# Mutating a minibinder against a Propionibacteriaceae toxin-antitoxin protein

The target is a protein, or possibly one domain of a protein, from a Propionibacteriaceae toxin-antitoxin system.

Target sequence: MRPDVLSSAVAAPFAVFDGHEAFPTLAAKAARLAFGVAEAQAFEDGNKRLALESALLFLEINGAVLDMSQDHAAHLIWSVATKDVSLDQLIIEFSSCITISTV

Starting binder: MNRFERLMARRFADRVPPADIRALGESLEAAPSLVEAVHRLARFQQAHRLTDEGMLEAWRRRRNR

Structure prediction before any mutation:
Amino acid sequence: MRPDVLSSAVAAPFAVFDGHEAFPTLAAKAARLAFGVAEAQAFEDGNKRLALESALLFLEINGAVLDMSQDHAAHLIWSVATKDVSLDQLIIEFSSCITISTV
Amino acid sequence: MNRFERLMARRFADRVPPADIRALGESLEAAPSLVEAVHRLARFQQAHRLTDEGMLEAWRRRRNR
Repeated sequence: MRPDVLSSAVAAPFAVFDGHEAFPTLAAKAARLAFGVAEAQAFEDGNKRLALESALLFLEINGAVLDMSQDHAAHLIWSVATKDVSLDQLIIEFSSCITISTV
Repeated sequence: MNRFERLMARRFADRVPPADIRALGESLEAAPSLVEAVHRLARFQQAHRLTDEGMLEAWRRRRNR
């Protein structure tokens, strides 16, 4: 287990450079979180699952929901791991499916 | 049921005892930071042997019928 690598992956979405957020929207932050956790490979198995679940957890904390089927979201994360979906593509996909929860 | 328990129940209900999902939801609500919450979720997933392959298995079962 590599807890320092996981911690770094979770912090990366909130990076600020020269006074500007690197990932300014919830969707971009959620996508960066999922991407980073999947890429960090802190564990032998379960990194993709943790990536998706962490992004959903982050959105829930912030009063948002990823309005995307479980199957679609899972395939996106696997495609990130196989390098078939880039971070920019993941941000686009998440951005089109973010709904703000009012309850 | 807190919002985290509700979220996690939708994710793990058929794989993990309900009492363990409730405990996870309470632990996530009490977490002092996102980093800690993610670490708690990671430990939960490892303890219950929730695999990447299992992530797709429910989808494959529904689609392959």

All structures and binding outcomes here are computed predictions rather than measurements.

## Step 1: R15E

Problem: What does reversing the charge of Arg15, in a binder loop, do to the starting design?

Solution: R15E is computed to be favorable and becomes the incumbent, the design to beat. Arg15 sits near the target's Arg49, another positive charge, whereas Glu15 forms a salt bridge with it. Turning repulsion into attraction probably explains the gain, and the binder's Phe12 now meets Arg49 too.

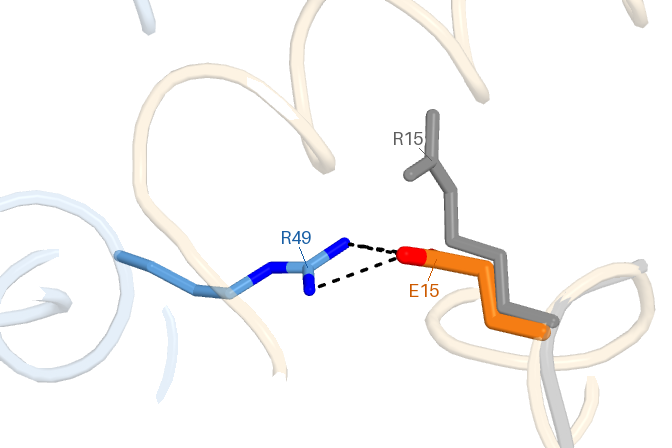
R15E beside target Arg49, with the old side chain gray, the new one orange and the target blue. Here and below, any dashes link polar atoms that lie close in one sampled model; the description keeps to bonds found in a majority of the models.

## Step 2: E15P

Problem: How does proline fare at the same loop position?

Solution: The predicted effect is negative, so Glu15 stays. Proline makes no lasting target contact, forfeiting the bridge to Arg49, and binder Arg11 also loses its salt bridge to target Glu53.

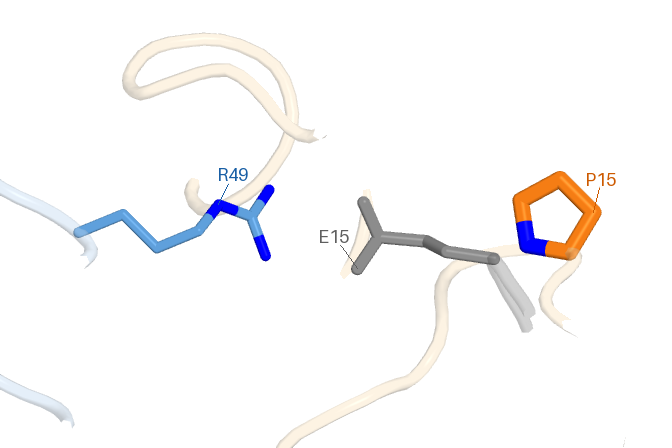
E15P beside target Arg49.

## Step 3: M55W

Problem: Does a bulky tryptophan suit the place of Met55 in the binder's fourth helix?

Solution: M55W is predicted to be deleterious and is dropped. Methionine lies against target Arg49, Leu52 and Trp78. Tryptophan gives up Trp78 but adds Lys48, Gln70 and Ala74, so the contacts alone do not explain the decline.

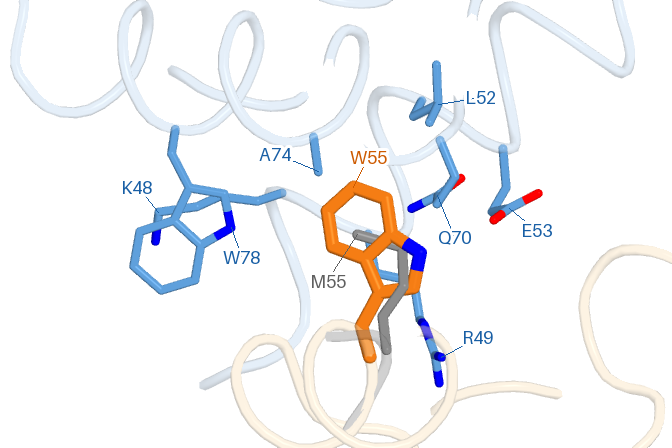
M55W among target Lys48, Arg49, Leu52, Gln70, Ala74 and Trp78.

## Step 4: L41I

Problem: What happens when Leu41, in the binder's third helix, becomes its isomer isoleucine?

Solution: The variant is less likely to bind, by the model, and Leu41 remains. Leucine rests on target Leu50 and Glu53; isoleucine keeps Leu50 but trades Glu53 for Leu57, which loses its contact with binder Leu28. Branching nearer the backbone may disturb the local fit.

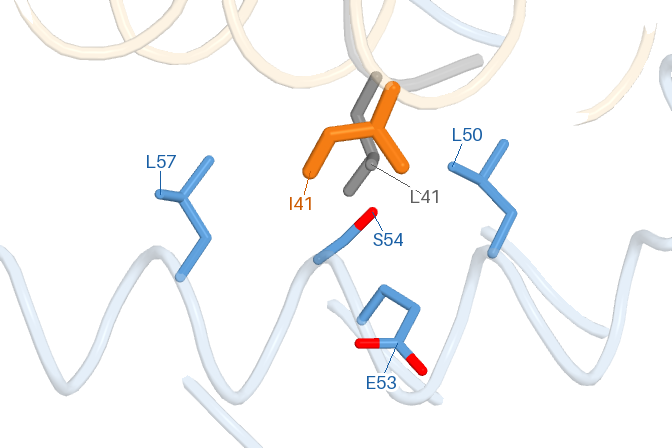
L41I with target Leu50, Glu53, Ser54 and Leu57.

## Step 5: Q45M

Problem: How does methionine compare with polar Gln45 in the binder's third helix?

Solution: Q45M is predicted to be beneficial and joins the incumbent. Methionine keeps glutamine's contacts with target Arg49 and Leu50 and also reaches Glu53. A flexible nonpolar chain plausibly suits this surface, made of a leucine and the carbon stems of charged residues.

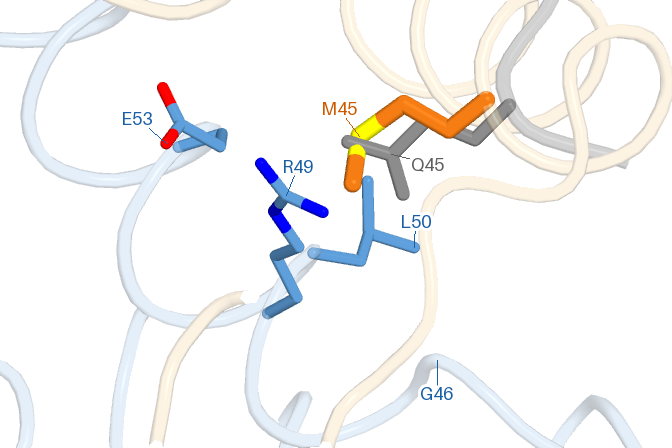
Q45M with target Gly46, Arg49, Leu50 and Glu53.

## Step 6: W59T

Problem: What follows from shrinking Trp59, in the binder's fourth helix, to threonine?

Solution: The mutation is predicted to be neutral, and the incumbent stands. Tryptophan contacts target Asp71, while threonine touches both Asp71 and Gln70. The large ring appears dispensable.

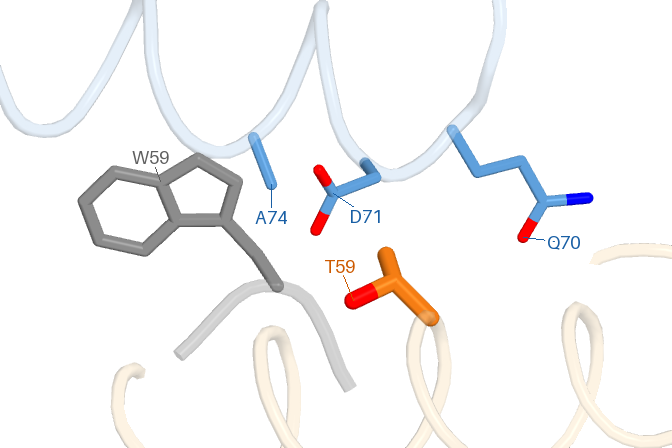
W59T near target Gln70, Asp71 and Ala74, with the old binder overlaid on the new pose.

## Step 7: E53D

Problem: Does shortening the binder's own Glu53, in its fourth helix, make a difference?

Solution: The computed effect is neutral, and E53D is not kept. Either acid only grazes target Trp78, so there seems little to gain or lose.

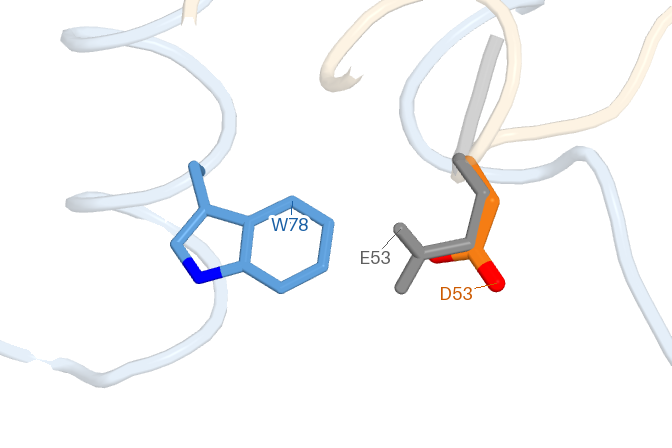
E53D near target Trp78.

## Step 8: A37S

Problem: What does adding a hydroxyl to Ala37, in the binder's third helix, do?

Solution: By the model, the variant is about as likely to bind, so alanine stays. Alanine brushes target Leu57, and serine brushes Leu57 and Ile61 without gaining a hydrogen bond from these nonpolar neighbors.

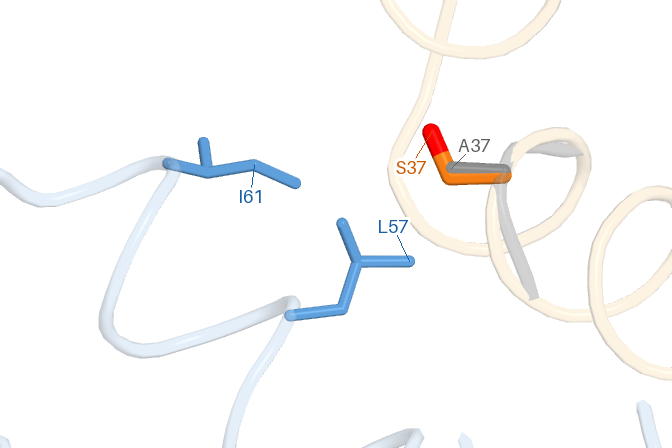
A37S near target Leu57 and Ile61.

## Step 9: T51D

Problem: How does a negative charge fare in place of Thr51, in the loop before the binder's fourth helix?

Solution: T51D is computed to be neutral and is set aside. Threonine's contact with target Asp45 gives way to an encounter between like charges, and binder Asp52 loses its backbone hydrogen bond to Asp45. The backbone bond from position 51 to target Arg49 survives, which may explain the tolerance.

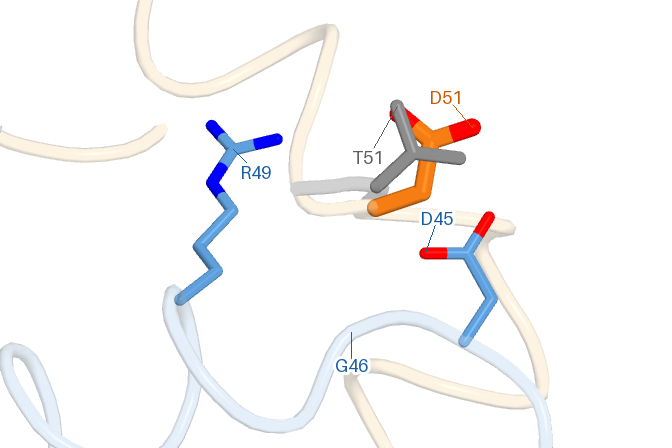
T51D with target Asp45, Gly46 and Arg49.

## Step 10: R11K

Problem: What is the effect of exchanging Arg11, in the binder's first helix, for the equally charged lysine?

Solution: R11K is computed to be unfavorable, so arginine stays. Both lie along target Glu53 and Leu56, but lysine lacks arginine's salt bridge to Glu53 and hydrogen bond to Gln70. Positive charge alone seems insufficient without well-placed polar contacts.

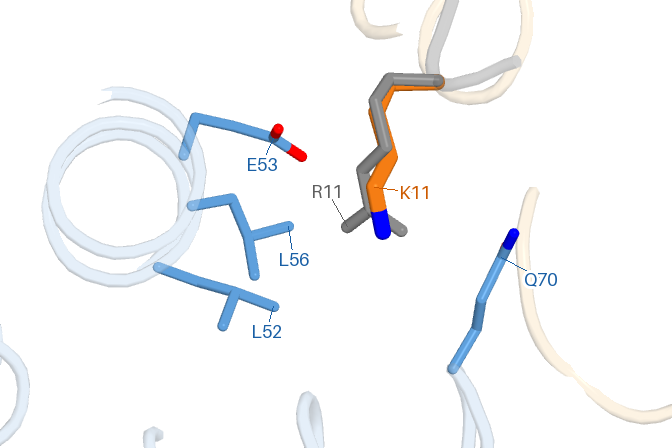
R11K with target Leu52, Glu53, Leu56 and Gln70.

## Step 11: R62H

Problem: What if Arg62, late in the binder's fourth helix, becomes histidine?

Solution: Predicted binding is essentially unchanged, and the incumbent keeps arginine. That fits the structures, since neither residue holds a consistent target contact in this comparison.

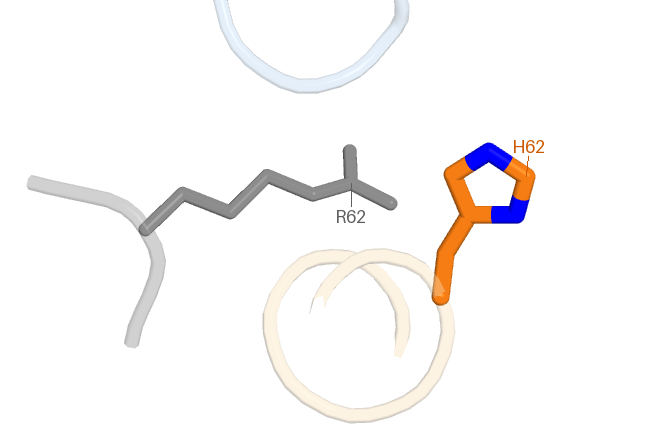
R62H, with the old binder overlaid on the new pose and no target residue close enough to draw.

## Step 12: R11Q

Problem: How does uncharged glutamine compare with the binder's Arg11?

Solution: R11Q is predicted to be neutral and is not adopted. Glutamine still lies against target Glu53 and Leu56. It loses the bond to Gln70 but replaces the Glu53 salt bridge with a hydrogen bond. Taken with lysine's result, this suggests that a direct polar link to Glu53 matters more than charge.

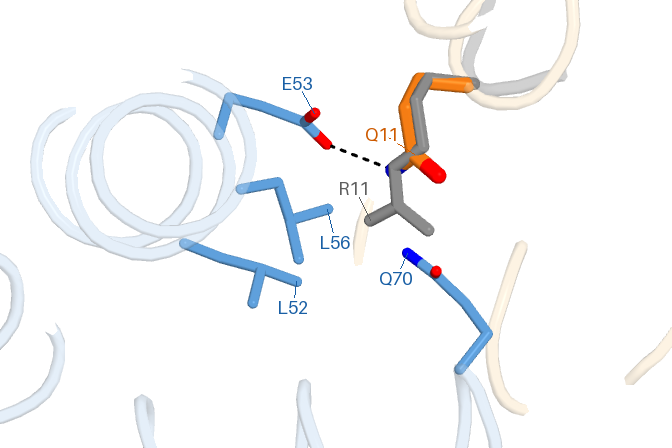
R11Q with target Leu52, Glu53, Leu56 and Gln70.

## Step 13: D52R

Problem: What does a charge reversal do at Asp52, where the binder's fourth helix begins?

Solution: The predicted effect is negative, and Asp52 is retained. Although close to the like-charged target Asp45, aspartate hydrogen-bonds to the target backbone from Gly46 through Arg49 and forms a salt bridge with Lys48. Arginine merely skims Asp45 and Arg49. Losing that network probably outweighs any relief from repulsion.

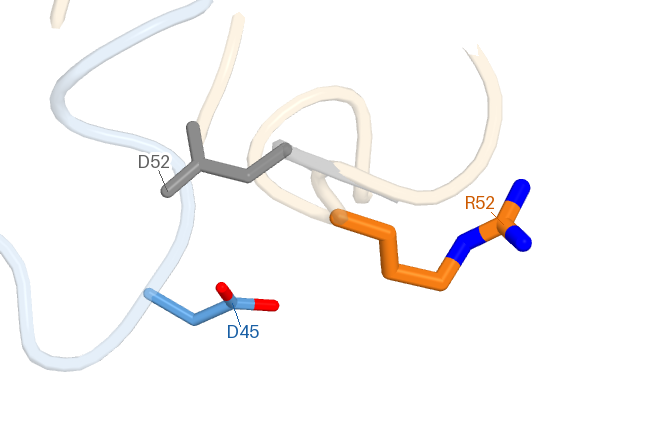
D52R near target Asp45, with the old binder overlaid on the new pose.

## Step 14: L41H

Problem: How does histidine's polar ring fare in place of the binder's Leu41?

Solution: L41H is predicted to be strongly deleterious and is discarded. Histidine keeps target Glu53 but, like isoleucine, leaves Leu50 or Glu53 behind for Leu57, in this case Leu50. The binder's first helix also loses ground: Arg3 gives up its hydrogen bond to target Glu60, and Arg11 parts from target Leu56 and Gln70. A rigid polar ring likely fits this largely nonpolar patch poorly.

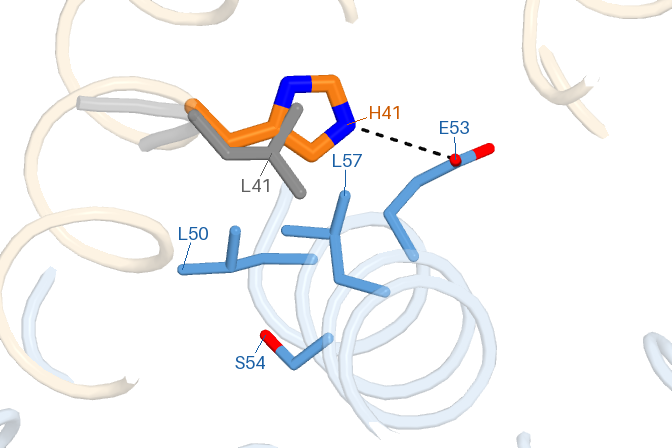
L41H with target Leu50, Glu53, Ser54 and Leu57.

## Step 15: W59I

Problem: What happens when the binder's Trp59 becomes isoleucine?

Solution: The variant is more likely to bind, by the model, and becomes the incumbent. Isoleucine adds target Gln70 to tryptophan's Asp71 contact, and Gln70 now hydrogen-bonds with binder Arg62 instead of Arg11. Threonine reaches the same residues without benefit, so the gain may come from isoleucine's greater nonpolar surface or from the rearrangement nearby.

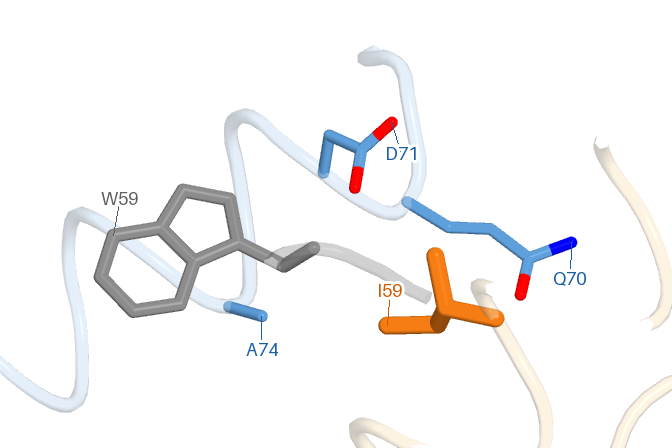
W59I near target Gln70, Asp71 and Ala74, with the old binder overlaid on the new pose.

## Step 16: A13G

Problem: Does it matter if Ala13, in a binder loop, becomes the more flexible glycine?

Solution: A13G is computed to be neutral, leaving the incumbent in place. Neither residue engages the target in any sustained way.

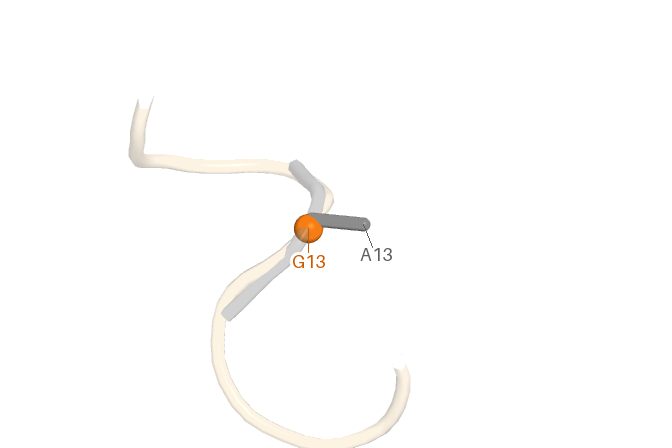
A13G, with no target residue near enough to draw.

## Step 17: L41A

Problem: What comes of trimming the binder's Leu41 to alanine?

Solution: The mutation is computed to be unfavorable, and leucine stays. Alanine loses target Glu53 and scarcely reaches Leu50. None of the replacements tried here preserves both contacts, which suggests that leucine's length and shape matter alongside its nonpolar character.

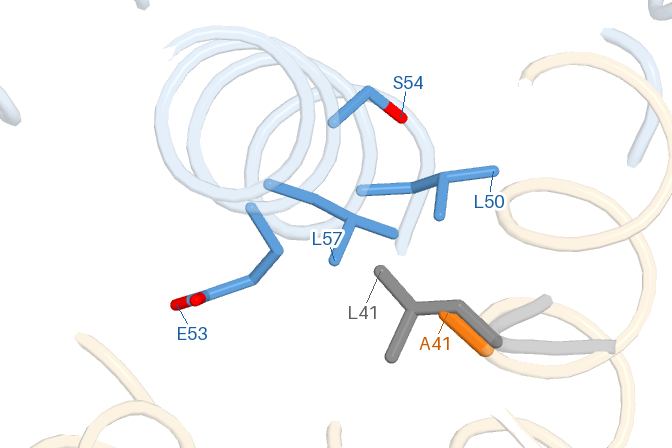
L41A with target Leu50, Glu53, Ser54 and Leu57.

## Step 18: V38L

Problem: How does lengthening Val38 to leucine, in the binder's third helix, affect the design?

Solution: V38L is predicted to be deleterious and is not carried forward. Valine nestles against target Leu6, Val10 and Ser54, while leucine exchanges Leu6 for Leu33. Binder Gln46 and Asp52 also lose hydrogen bonds to the target backbone at Asp45 and Gly46, respectively, hinting that the extra bulk shifts the binder.

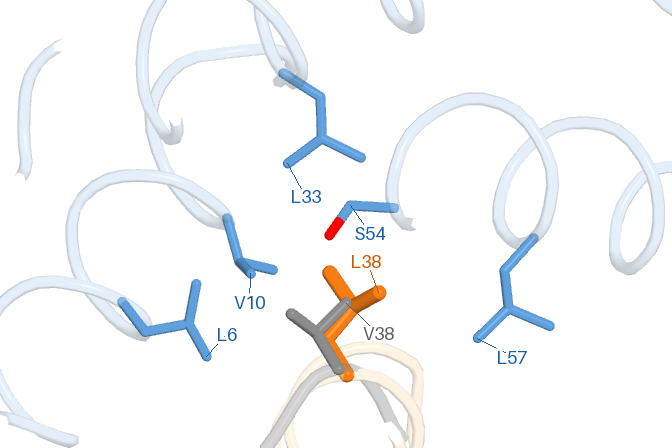
V38L among target Leu6, Val10, Leu33, Ser54 and Leu57.

## Step 19: R11Q

Problem: With Ile59 now in the binder, what does glutamine do in place of Arg11?

Solution: The predicted effect is again neutral, and Arg11 remains. Glutamine preserves the contacts with target Glu53 and Leu56 and replaces the salt bridge with hydrogen bonds to Glu53 and Gln70. Binder Arg62 loses its own bond to Gln70, so the changes may cancel.

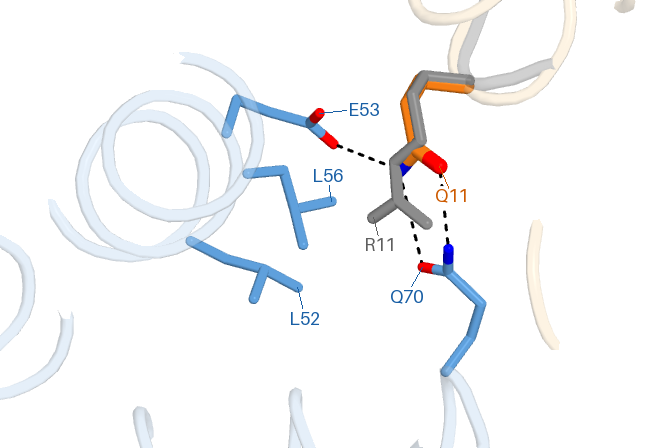
R11Q beside target Leu52, Glu53, Leu56 and Gln70.

## What this target wants from a binder

The best design of the series carries R15E, Q45M and W59I. By the model it is far more likely to bind than the start, and its interface is predicted with confidence.

Final binder: MNRFERLMARRFADEVPPADIRALGESLEAAPSLVEAVHRLARFMQAHRLTDEGMLEAIRRRRNR

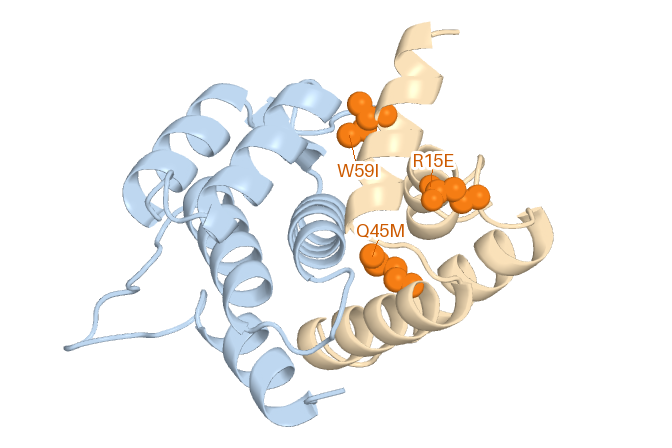
The final complex, with the target pale blue, the binder pale orange and side chains that differ from the start as orange spheres.

The predictions favor well-fitted nonpolar side chains along the binder's third helix: valine at 38 against target Leu6 and Val10, leucine at 41 across Leu50 and Glu53, and methionine at 45 over Arg49, Leu50 and Glu53. In the fourth helix they prefer methionine to tryptophan at 55, and isoleucine at 59 beside target Gln70 and Asp71. Binder Phe4, Leu34 and His39 also line the interface, but their preferences are untested.

Among polar positions, the predictions favor glutamate at binder position 15 to pair with target Arg49, and aspartate at 52 to engage target Lys48 and the surrounding backbone. At binder position 11, either arginine or glutamine supplies a polar link to target Glu53. Binder positions 13, 37, 51, 53 and 62 tolerate the one substitution tried at each.

The model disfavors arginine or proline at binder position 15, arginine at 52, lysine at 11, added bulk at 38 or 55, and every tested replacement for Leu41, above all histidine.